Nanobody variants against a bacterial TfoX N-terminal domain-containing protein

Target sequence: MFGGYGLYHCSKFFGIIHKGRLYFKVTPKTISLYKGHGMKPFRPNAKQTLKSFYEMPPDILEDAERLVAWAQEAGKK

Starting nanobody, numbered sequentially rather than by an antibody scheme: EVQLVESGGGLVQPGGSLRLSCTASGMISGLILMGWYRQAPGNQRELAATIYVGGSTRYADSVKGRFTISRDKNTVYLQMNSLKPEDTAVYYCHLLLLGSYFRFRSYWGQGTQVTVSS

Backbone model:
Amino acid sequence: MFGGYGLYHCSKFFGIIHKGRLYFKVTPKTISLYKGHGMKPFRPNAKQTLKSFYEMPPDILEDAERLVAWAQEAGKK
Amino acid sequence: EVQLVESGGGLVQPGGSLRLSCTASGMISGLILMGWYRQAPGNQRELAATIYVGGSTRYADSVKGRFTISRDKNTVYLQMNSLKPEDTAVYYCHLLLLGSYFRFRSYWGQGTQVTVSS
Repeated sequence: MFGGYGLYHCSKFFGIIHKGRLYFKVTPKTISLYKGHGMKPFRPNAKQTLKSFYEMPPDILEDAERLVAWAQEAGKK
Repeated sequence: EVQLVESGGGLVQPGGSLRLSCTASGMISGLILMGWYRQAPGNQRELAATIYVGGSTRYADSVKGRFTISRDKNTVYLQMNSLKPEDTAVYYCHLLLLGSYFRFRSYWGQGTQVTVSS
């Protein structure tokens, strides 16, 4: 896991904690929400980018109701 | 129920230090992070520091190098060094848990005042 911590629900991997940042799995339906908040894809190192995971916006992270909604979308697949 | 009890705030001179602590009590399951937010009068609440499950940390740029967050079980600490007048704020402890069905639950302390003044 690139030295990170994985978030799972019913064995479904939907999130990553890595070096003080939280990332959720995105889909074509949700990626624009993350980009609209200025968030970028997960880059575990200088050579790799995991485009299916984007950083959670700080304002969503502090609002549990919105965080739940974003997590549910991340786990739908 | 989960309760957060904060302590360690107070009045300090510029350049001084304070250490905040916050203990979470109750049924703590699914810990994701503990952290500290702060709110000065007339401002929105802002993140100061976070420590995640697994031990990684994140700091606001304005406190990086001066503040250190740490955690021991259900207690989180914020060591605040080289304090400046702009650090004056109410500091709130934050706890994020993840339960079943993507149910994040957020808990907040009542706040502890930090005042940096000569």

All structures and outcomes described here were predicted by a model, and none was verified by measurement.

Variant 1. L96Y, in CDR3, was disfavored by the calculation. The binder's Leu96 had rested against target Leu67, a natural pairing of aliphatic side chains. A larger ring with a polar hydroxyl may have fitted poorly there, though the variant could not be placed reliably. The starting design remained the template, the design on which further swaps were made.

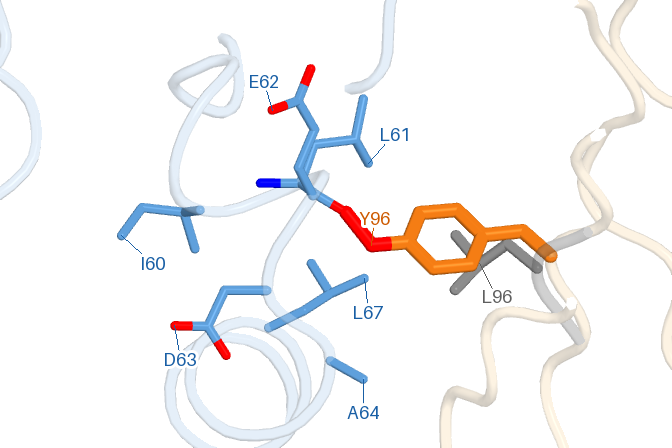
L96Y near target Leu61, Ala64 and Leu67, with the old side chain gray, the new one orange and target residues blue. Each close-up shows one of several predicted models, with close polar atoms joined by dashes; the text goes by what most predictions agree on, which may be fewer bonds.

Variant 2. T57Q, in CDR2, left the prediction essentially unchanged. Threonine and glutamine both only grazed target Lys19 and Gly20, so the longer polar side chain apparently found nothing more to hold. The template kept threonine.

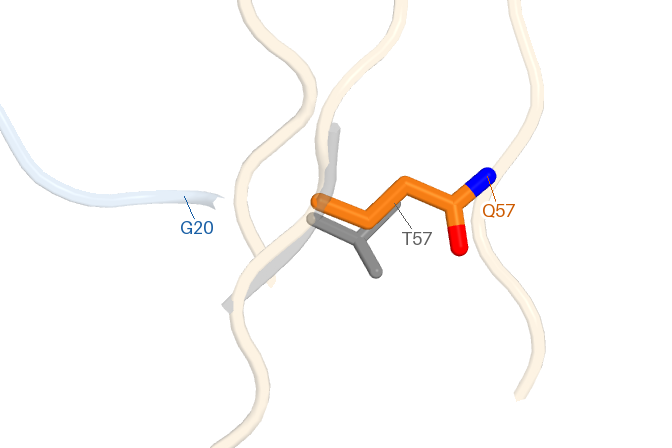
T57Q beside target Gly20.

Variant 3. Y52F+R58Y, both in CDR2, was expected to hurt and was dropped. Binder Tyr52 had lain against target Ile17 and Gly20. Binder Arg58 had touched target Gly20 and the like-charged Arg21 while forming a salt bridge with Glu55. Losing that bridge may have outweighed any relief of repulsion, but no dependable pose emerged, and neither swap could be blamed alone.

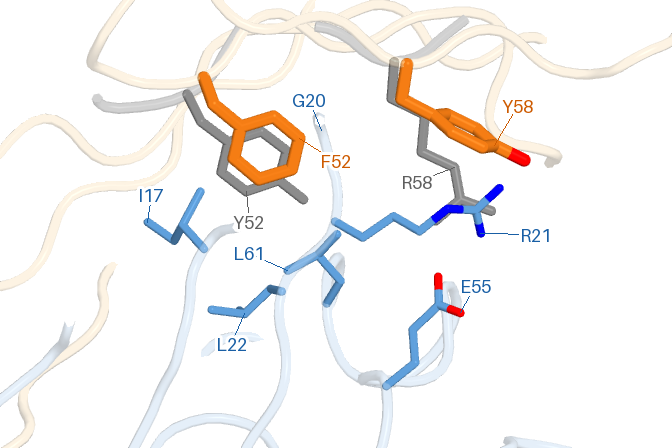
Y52F+R58Y with target Ile17, Gly20, Arg21 and Glu55.

Variant 4. Y101G, in CDR3, was predicted to stabilize the complex and entered the template. Tyrosine had hydrogen-bonded to target His9 through its backbone, whereas glycine only brushed that residue. Framework Tyr37 gained contact with target Ala64 and a hydrogen bond to the Leu61 backbone, and framework Leu47 met target Glu62. Meanwhile, CDR2 gave up contacts with target Lys19 and Gly20. Glycine's flexibility may have let the binder settle differently.

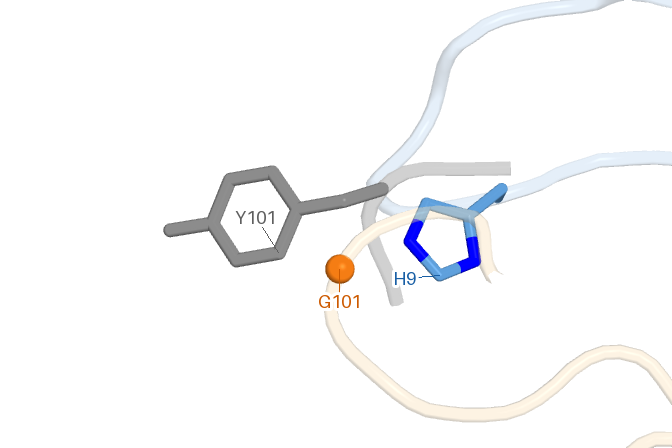
Y101G near target His9, with the old binder laid onto the new pose.

Variant 5. V53A+G54S was strongly disfavored and was discarded. In CDR2, Val53 had leaned on target Tyr5, which Gly54 scarcely reached. Trimming the valine may have removed useful hydrophobic contact with the ring, but the swaps came together and the new arrangement was uncertain.

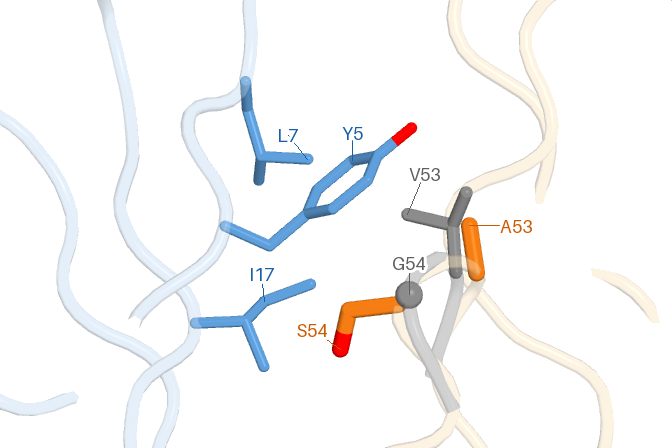
V53A+G54S laid onto the earlier pose, near target Tyr5, Leu7 and Ile17.

Variant 6. F102W, in CDR3, was predicted to destabilize the complex greatly, so the template stood. Binder Phe102 had sat against target His9, Phe14 and Gly75, with its backbone hydrogen-bonded to His9 and Gln72. The larger indole may not have been accommodated in this particular template, although there was no trustworthy pose to show why.

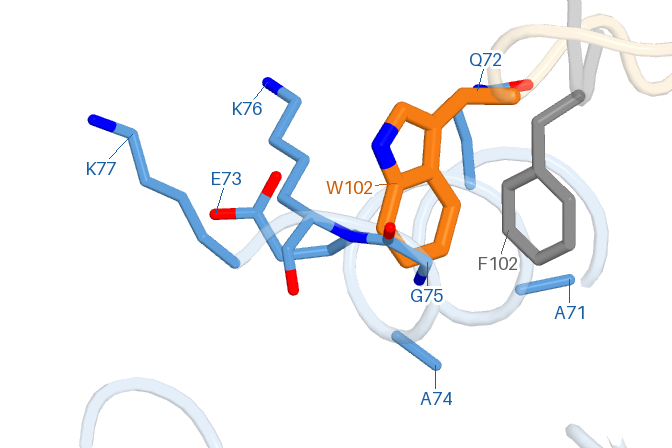
F102W laid onto the earlier pose, near target Ala71, Gln72 and Gly75.

Variant 7. F102N was expected to hurt badly and was set aside. The model could not place this variant with confidence. A small polar amide was probably a poor substitute for the nonpolar ring that had covered target His9 and Phe14.

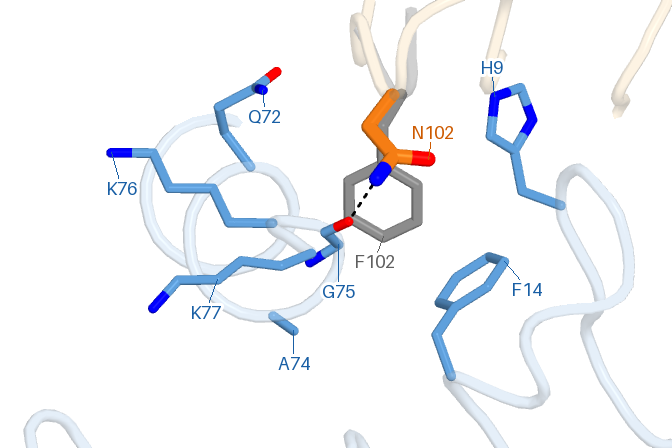
F102N with target His9, Phe14, Gln72 and Gly75.

Variant 8. Y52F+F102L was favored by the calculation and became the template. Binder Phe52 kept tyrosine's contacts with target Ile17 and Gly20, but not Leu22. Binder Leu102 still covered target His9 and Phe14, trading Gly75 and the backbone hydrogen bonds for packing against Ala71 and Gln72. The pose shifted, undoing the framework gains of variant 4. Binder Ser56 regained target Lys19 and Gly20, and binder Arg58 formed a salt bridge with target Glu55. Both new side chains suited nonpolar surroundings, but neither could take sole credit.

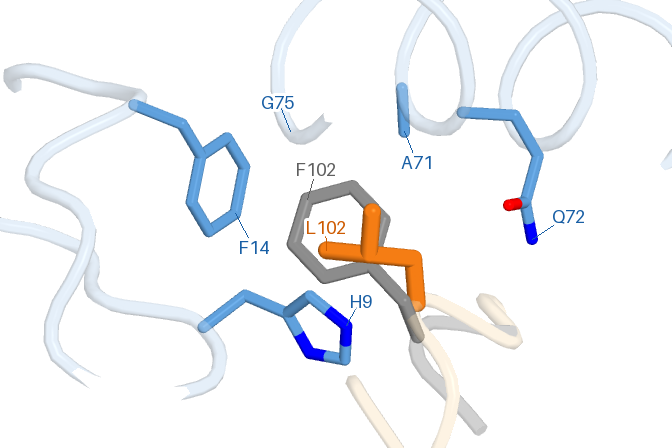
F102L near target His9, Phe14, Ala71 and Gln72, with the old binder laid onto the new pose.

Variant 9. L102W was expected to help and was carried forward. Tryptophan spread across target His9, Lys12, Phe14 and Gly75, and its backbone hydrogen-bonded to target Gln72. As the pose moved, the framework regained contacts with target Ala64 and Glu62, binder Arg58 left target Arg21 and Glu55, and binder Phe104 left target Leu67. This design differed from variant 6 only in having Phe52 instead of Tyr52, so tryptophan's value apparently depended on CDR2, perhaps through the way the whole binder sat.

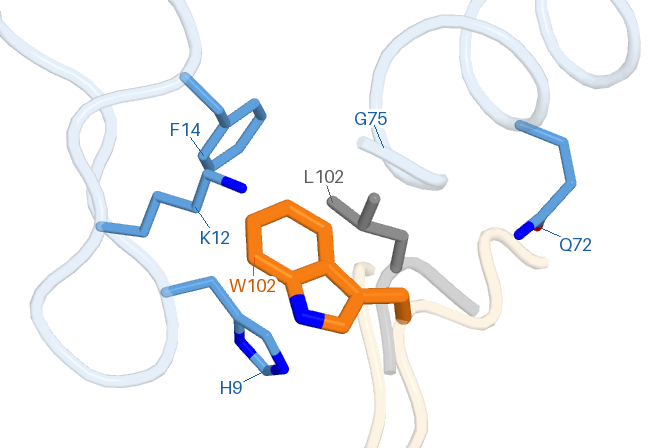
L102W near target His9, Lys12, Phe14 and Gln72, with the old binder laid onto the new pose.

Variant 10. With F52L, the complex was predicted to be far less stable, and phenylalanine stayed. Its ring had spanned target Ile17, Gly20 and Leu61. Leucine gave no reliable pose, but the result suggested that this patch needed a broad, flat ring as well as hydrophobicity.

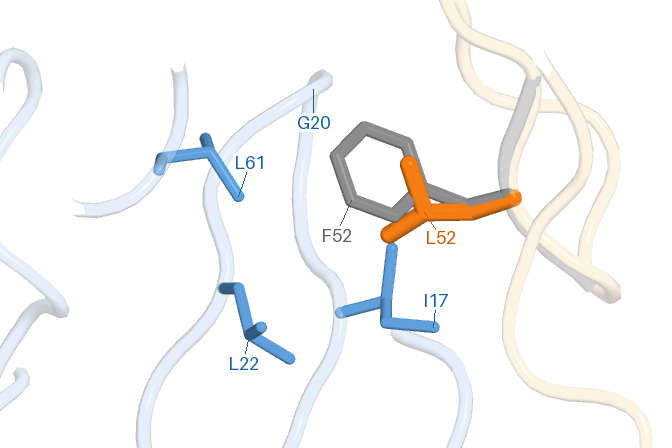
F52L laid onto the earlier pose, near target Ile17, Gly20 and Leu61.

Variant 11. S106A, in CDR3, was disfavored and was not kept. Serine had lightly touched target Ala64 and Val68, while alanine skimmed only Val68. Such marginal contacts did not explain the cost of removing the hydroxyl.

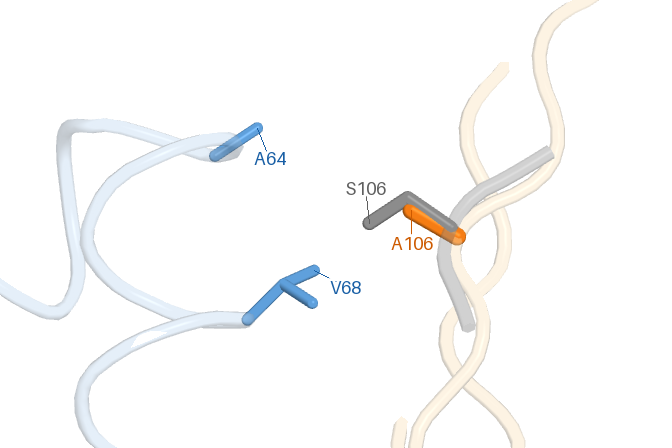
S106A beside target Ala64 and Val68.

Variant 12. R58G+L98R was expected to hurt severely and was rejected. Binder Arg58 had hydrogen-bonded to the target's Gly20 backbone, lain along Leu61 and formed a salt bridge with Glu62. In CDR3, Leu98 had covered target His9 and Phe14. Removing the first side chain, or putting a charge against those rings, could each have been costly, and no credible pose was available to distinguish them.

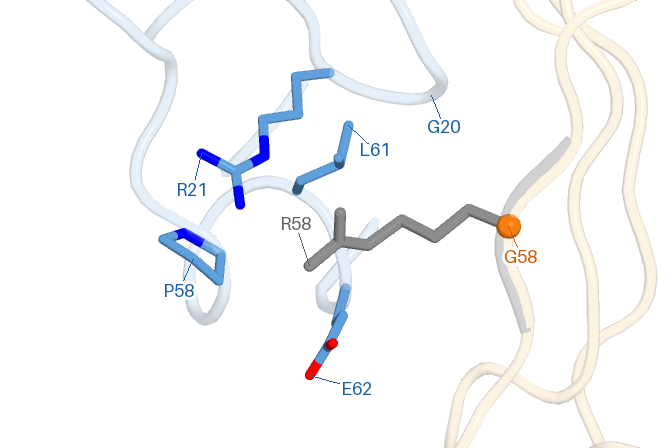
R58G laid onto the earlier pose, near target Gly20, Leu61 and Glu62.

Variant 13. W102Q was heavily disfavored by the calculation, leaving tryptophan in place. Glutamine kept contact with target His9 and the backbone hydrogen bond to Gln72, but lost Lys12, Phe14 and Gly75. Binder Tyr37, Phe52 and Arg58 also shed contacts. As with asparagine, a polar amide seemed unable to replace hydrophobic cover over target Phe14.

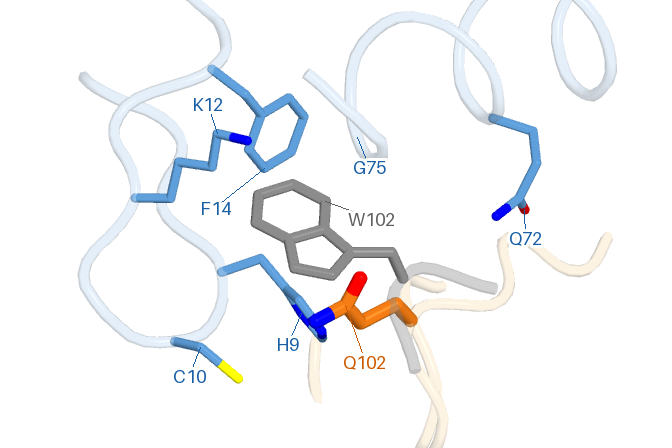
W102Q with target His9, Lys12, Phe14 and Gln72.

Variant 14. R58Y alone was predicted to be about neutral, and the template kept arginine. Tyrosine gave up the hydrogen bond to target Gly20 but still lay against Leu61. It replaced the salt bridge to target Glu62 with packing and a hydrogen bond, suggesting that positive charge was dispensable in this template.

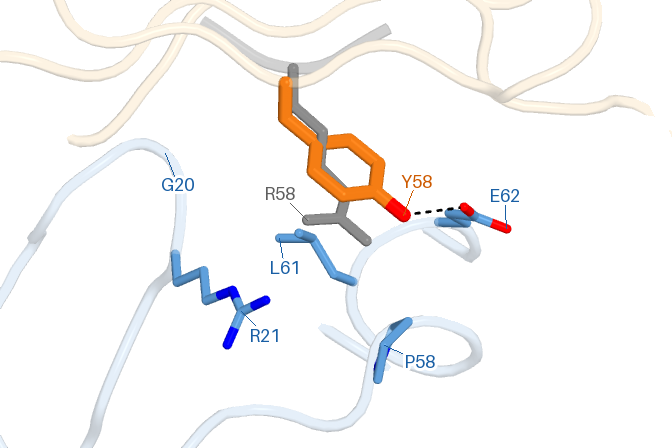
R58Y with target Gly20, Leu61 and Glu62.

Variant 15. G54D was predicted to stabilize the complex and joined the template. Where glycine had hardly reached target Tyr5, aspartate pressed against Tyr5 and Ile17. In CDR1, Ile32 met target Leu7, and binder Trp102 gained hydrogen bonds to the target backbone at Ala71 and Gln72. Binder Tyr37 lost target Ala64, and binder Trp102 lost target Lys12. No new salt bridge appeared, so the benefit plausibly came from fit rather than charge.

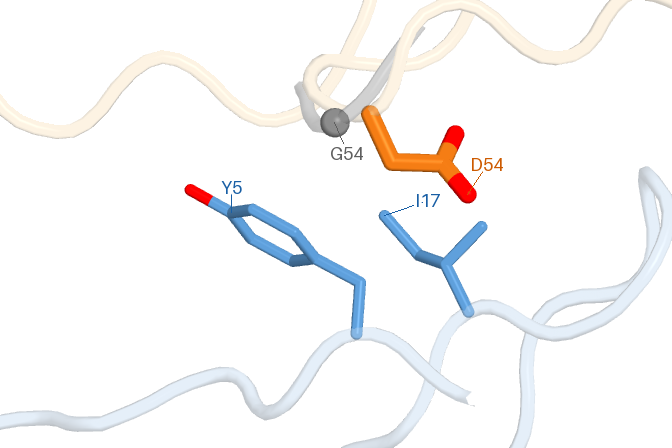
G54D beside target Tyr5 and Ile17.

Variant 16. G99N, in CDR3, made little computed difference and was not adopted. Glycine had only grazed target His9, to which the backbones of binder Asn99 and Ser100 now hydrogen-bonded. Binder Ile32 lost target Leu7, however, and binder Trp102 lost its bond to target Ala71, perhaps cancelling the gain.

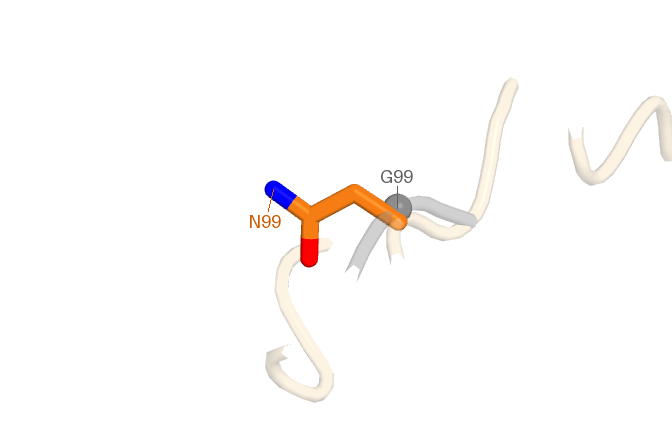
G99N, with no target residue close enough to draw.

Variant 17. L98Q was expected to hurt greatly, and leucine was retained. Glutamine still touched target Phe14 but exchanged packing against His9 for a hydrogen bond. Binder Trp102 lost its hydrogen bonds with target Gln72, and binder Arg58 approached the like-charged target Arg21. The new polar bond seemed poor compensation for leucine's nonpolar surface.

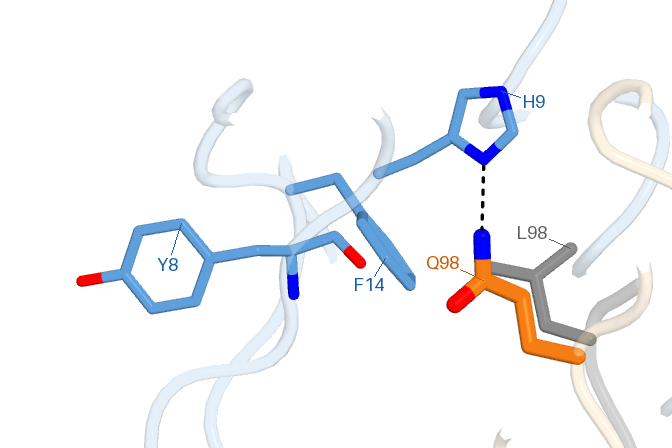
L98Q with target Tyr8, His9 and Phe14.

Variant 18. H94I, at the base of CDR3, was strongly disfavored and was dropped. Histidine had rested on target Ala64, while the isoleucine variant could not be positioned reliably. A branched side chain may have fitted badly in place of a flat ring, though that contact hardly explained so large an effect.

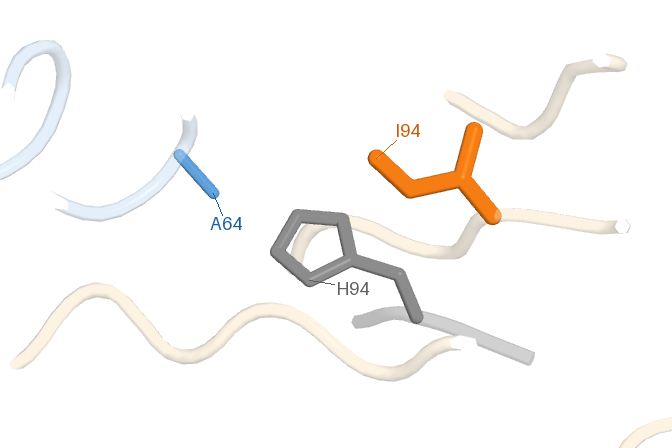
H94I beside target Ala64.

Variant 19. V53I+R58Y was predicted to destabilize the complex markedly. Binder Ile53 kept valine's contact with target Tyr5, but binder Tyr58 lost arginine's hold on target Leu61 and Glu62 and merely skimmed Gly20. The binder shifted, gaining contacts with target Lys19, Arg21 and Leu67, while its Ile32 left target Leu7 and its framework left target Glu62. R58Y had been neutral before G54D, so the cause could have been isoleucine, the changed template or the combination.

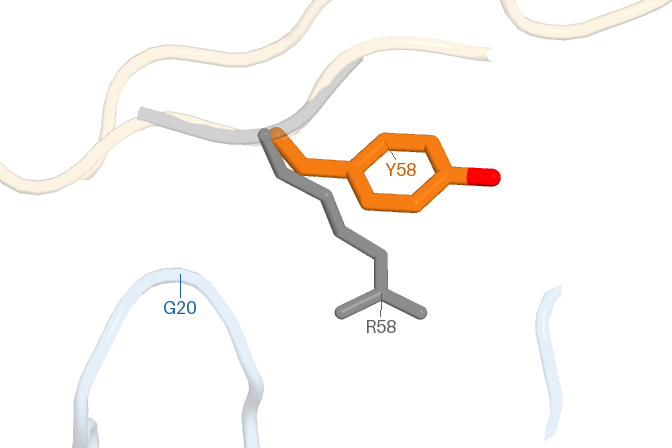
R58Y near target Gly20, with the old binder laid onto the new pose.

The best design overall was variant 15, carrying Y52F+G54D+Y101G+F102W relative to the start. The calculation favored it by a wide margin over the starting nanobody and modelled its interface with confidence.

Final sequence: EVQLVESGGGLVQPGGSLRLSCTASGMISGLILMGWYRQAPGNQRELAATIFVDGSTRYADSVKGRFTISRDKNTVYLQMNSLKPEDTAVYYCHLLLLGSGWRFRSYWGQGTQVTVSS

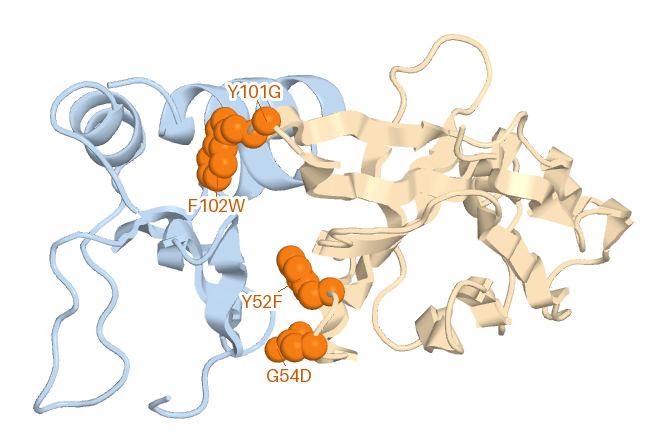
The final complex, with the target pale blue, the binder pale orange and side chains that differ from the start as orange spheres.

The predictions favored a hydrophobic CDR3 over target His9, Phe14 and the nearby helix. Binder Leu98 and Trp102 covered those rings, binder Phe104 reached target Phe14, Phe24 and Ala71, and binder Leu96 met target Leu67. Glycine was preferred to tyrosine at binder position 101, and Trp102 was favored only alongside Phe52.

In CDR2, the predictions favored aromatic Phe52 against target Ile17, Gly20 and Leu61, with binder Val53 and Asp54 against target Tyr5. Binder position 58 appeared to need a side chain that engaged target Leu61 and Glu62, most dependably arginine, while framework Tyr37 and Leu47 also held target Glu62. The calculation argued against polar amides at binder positions 98 and 102, leucine at 52, tyrosine at 96, isoleucine at 94 and alanine at 106. It also cautioned against assuming that a swap would behave alike in different templates.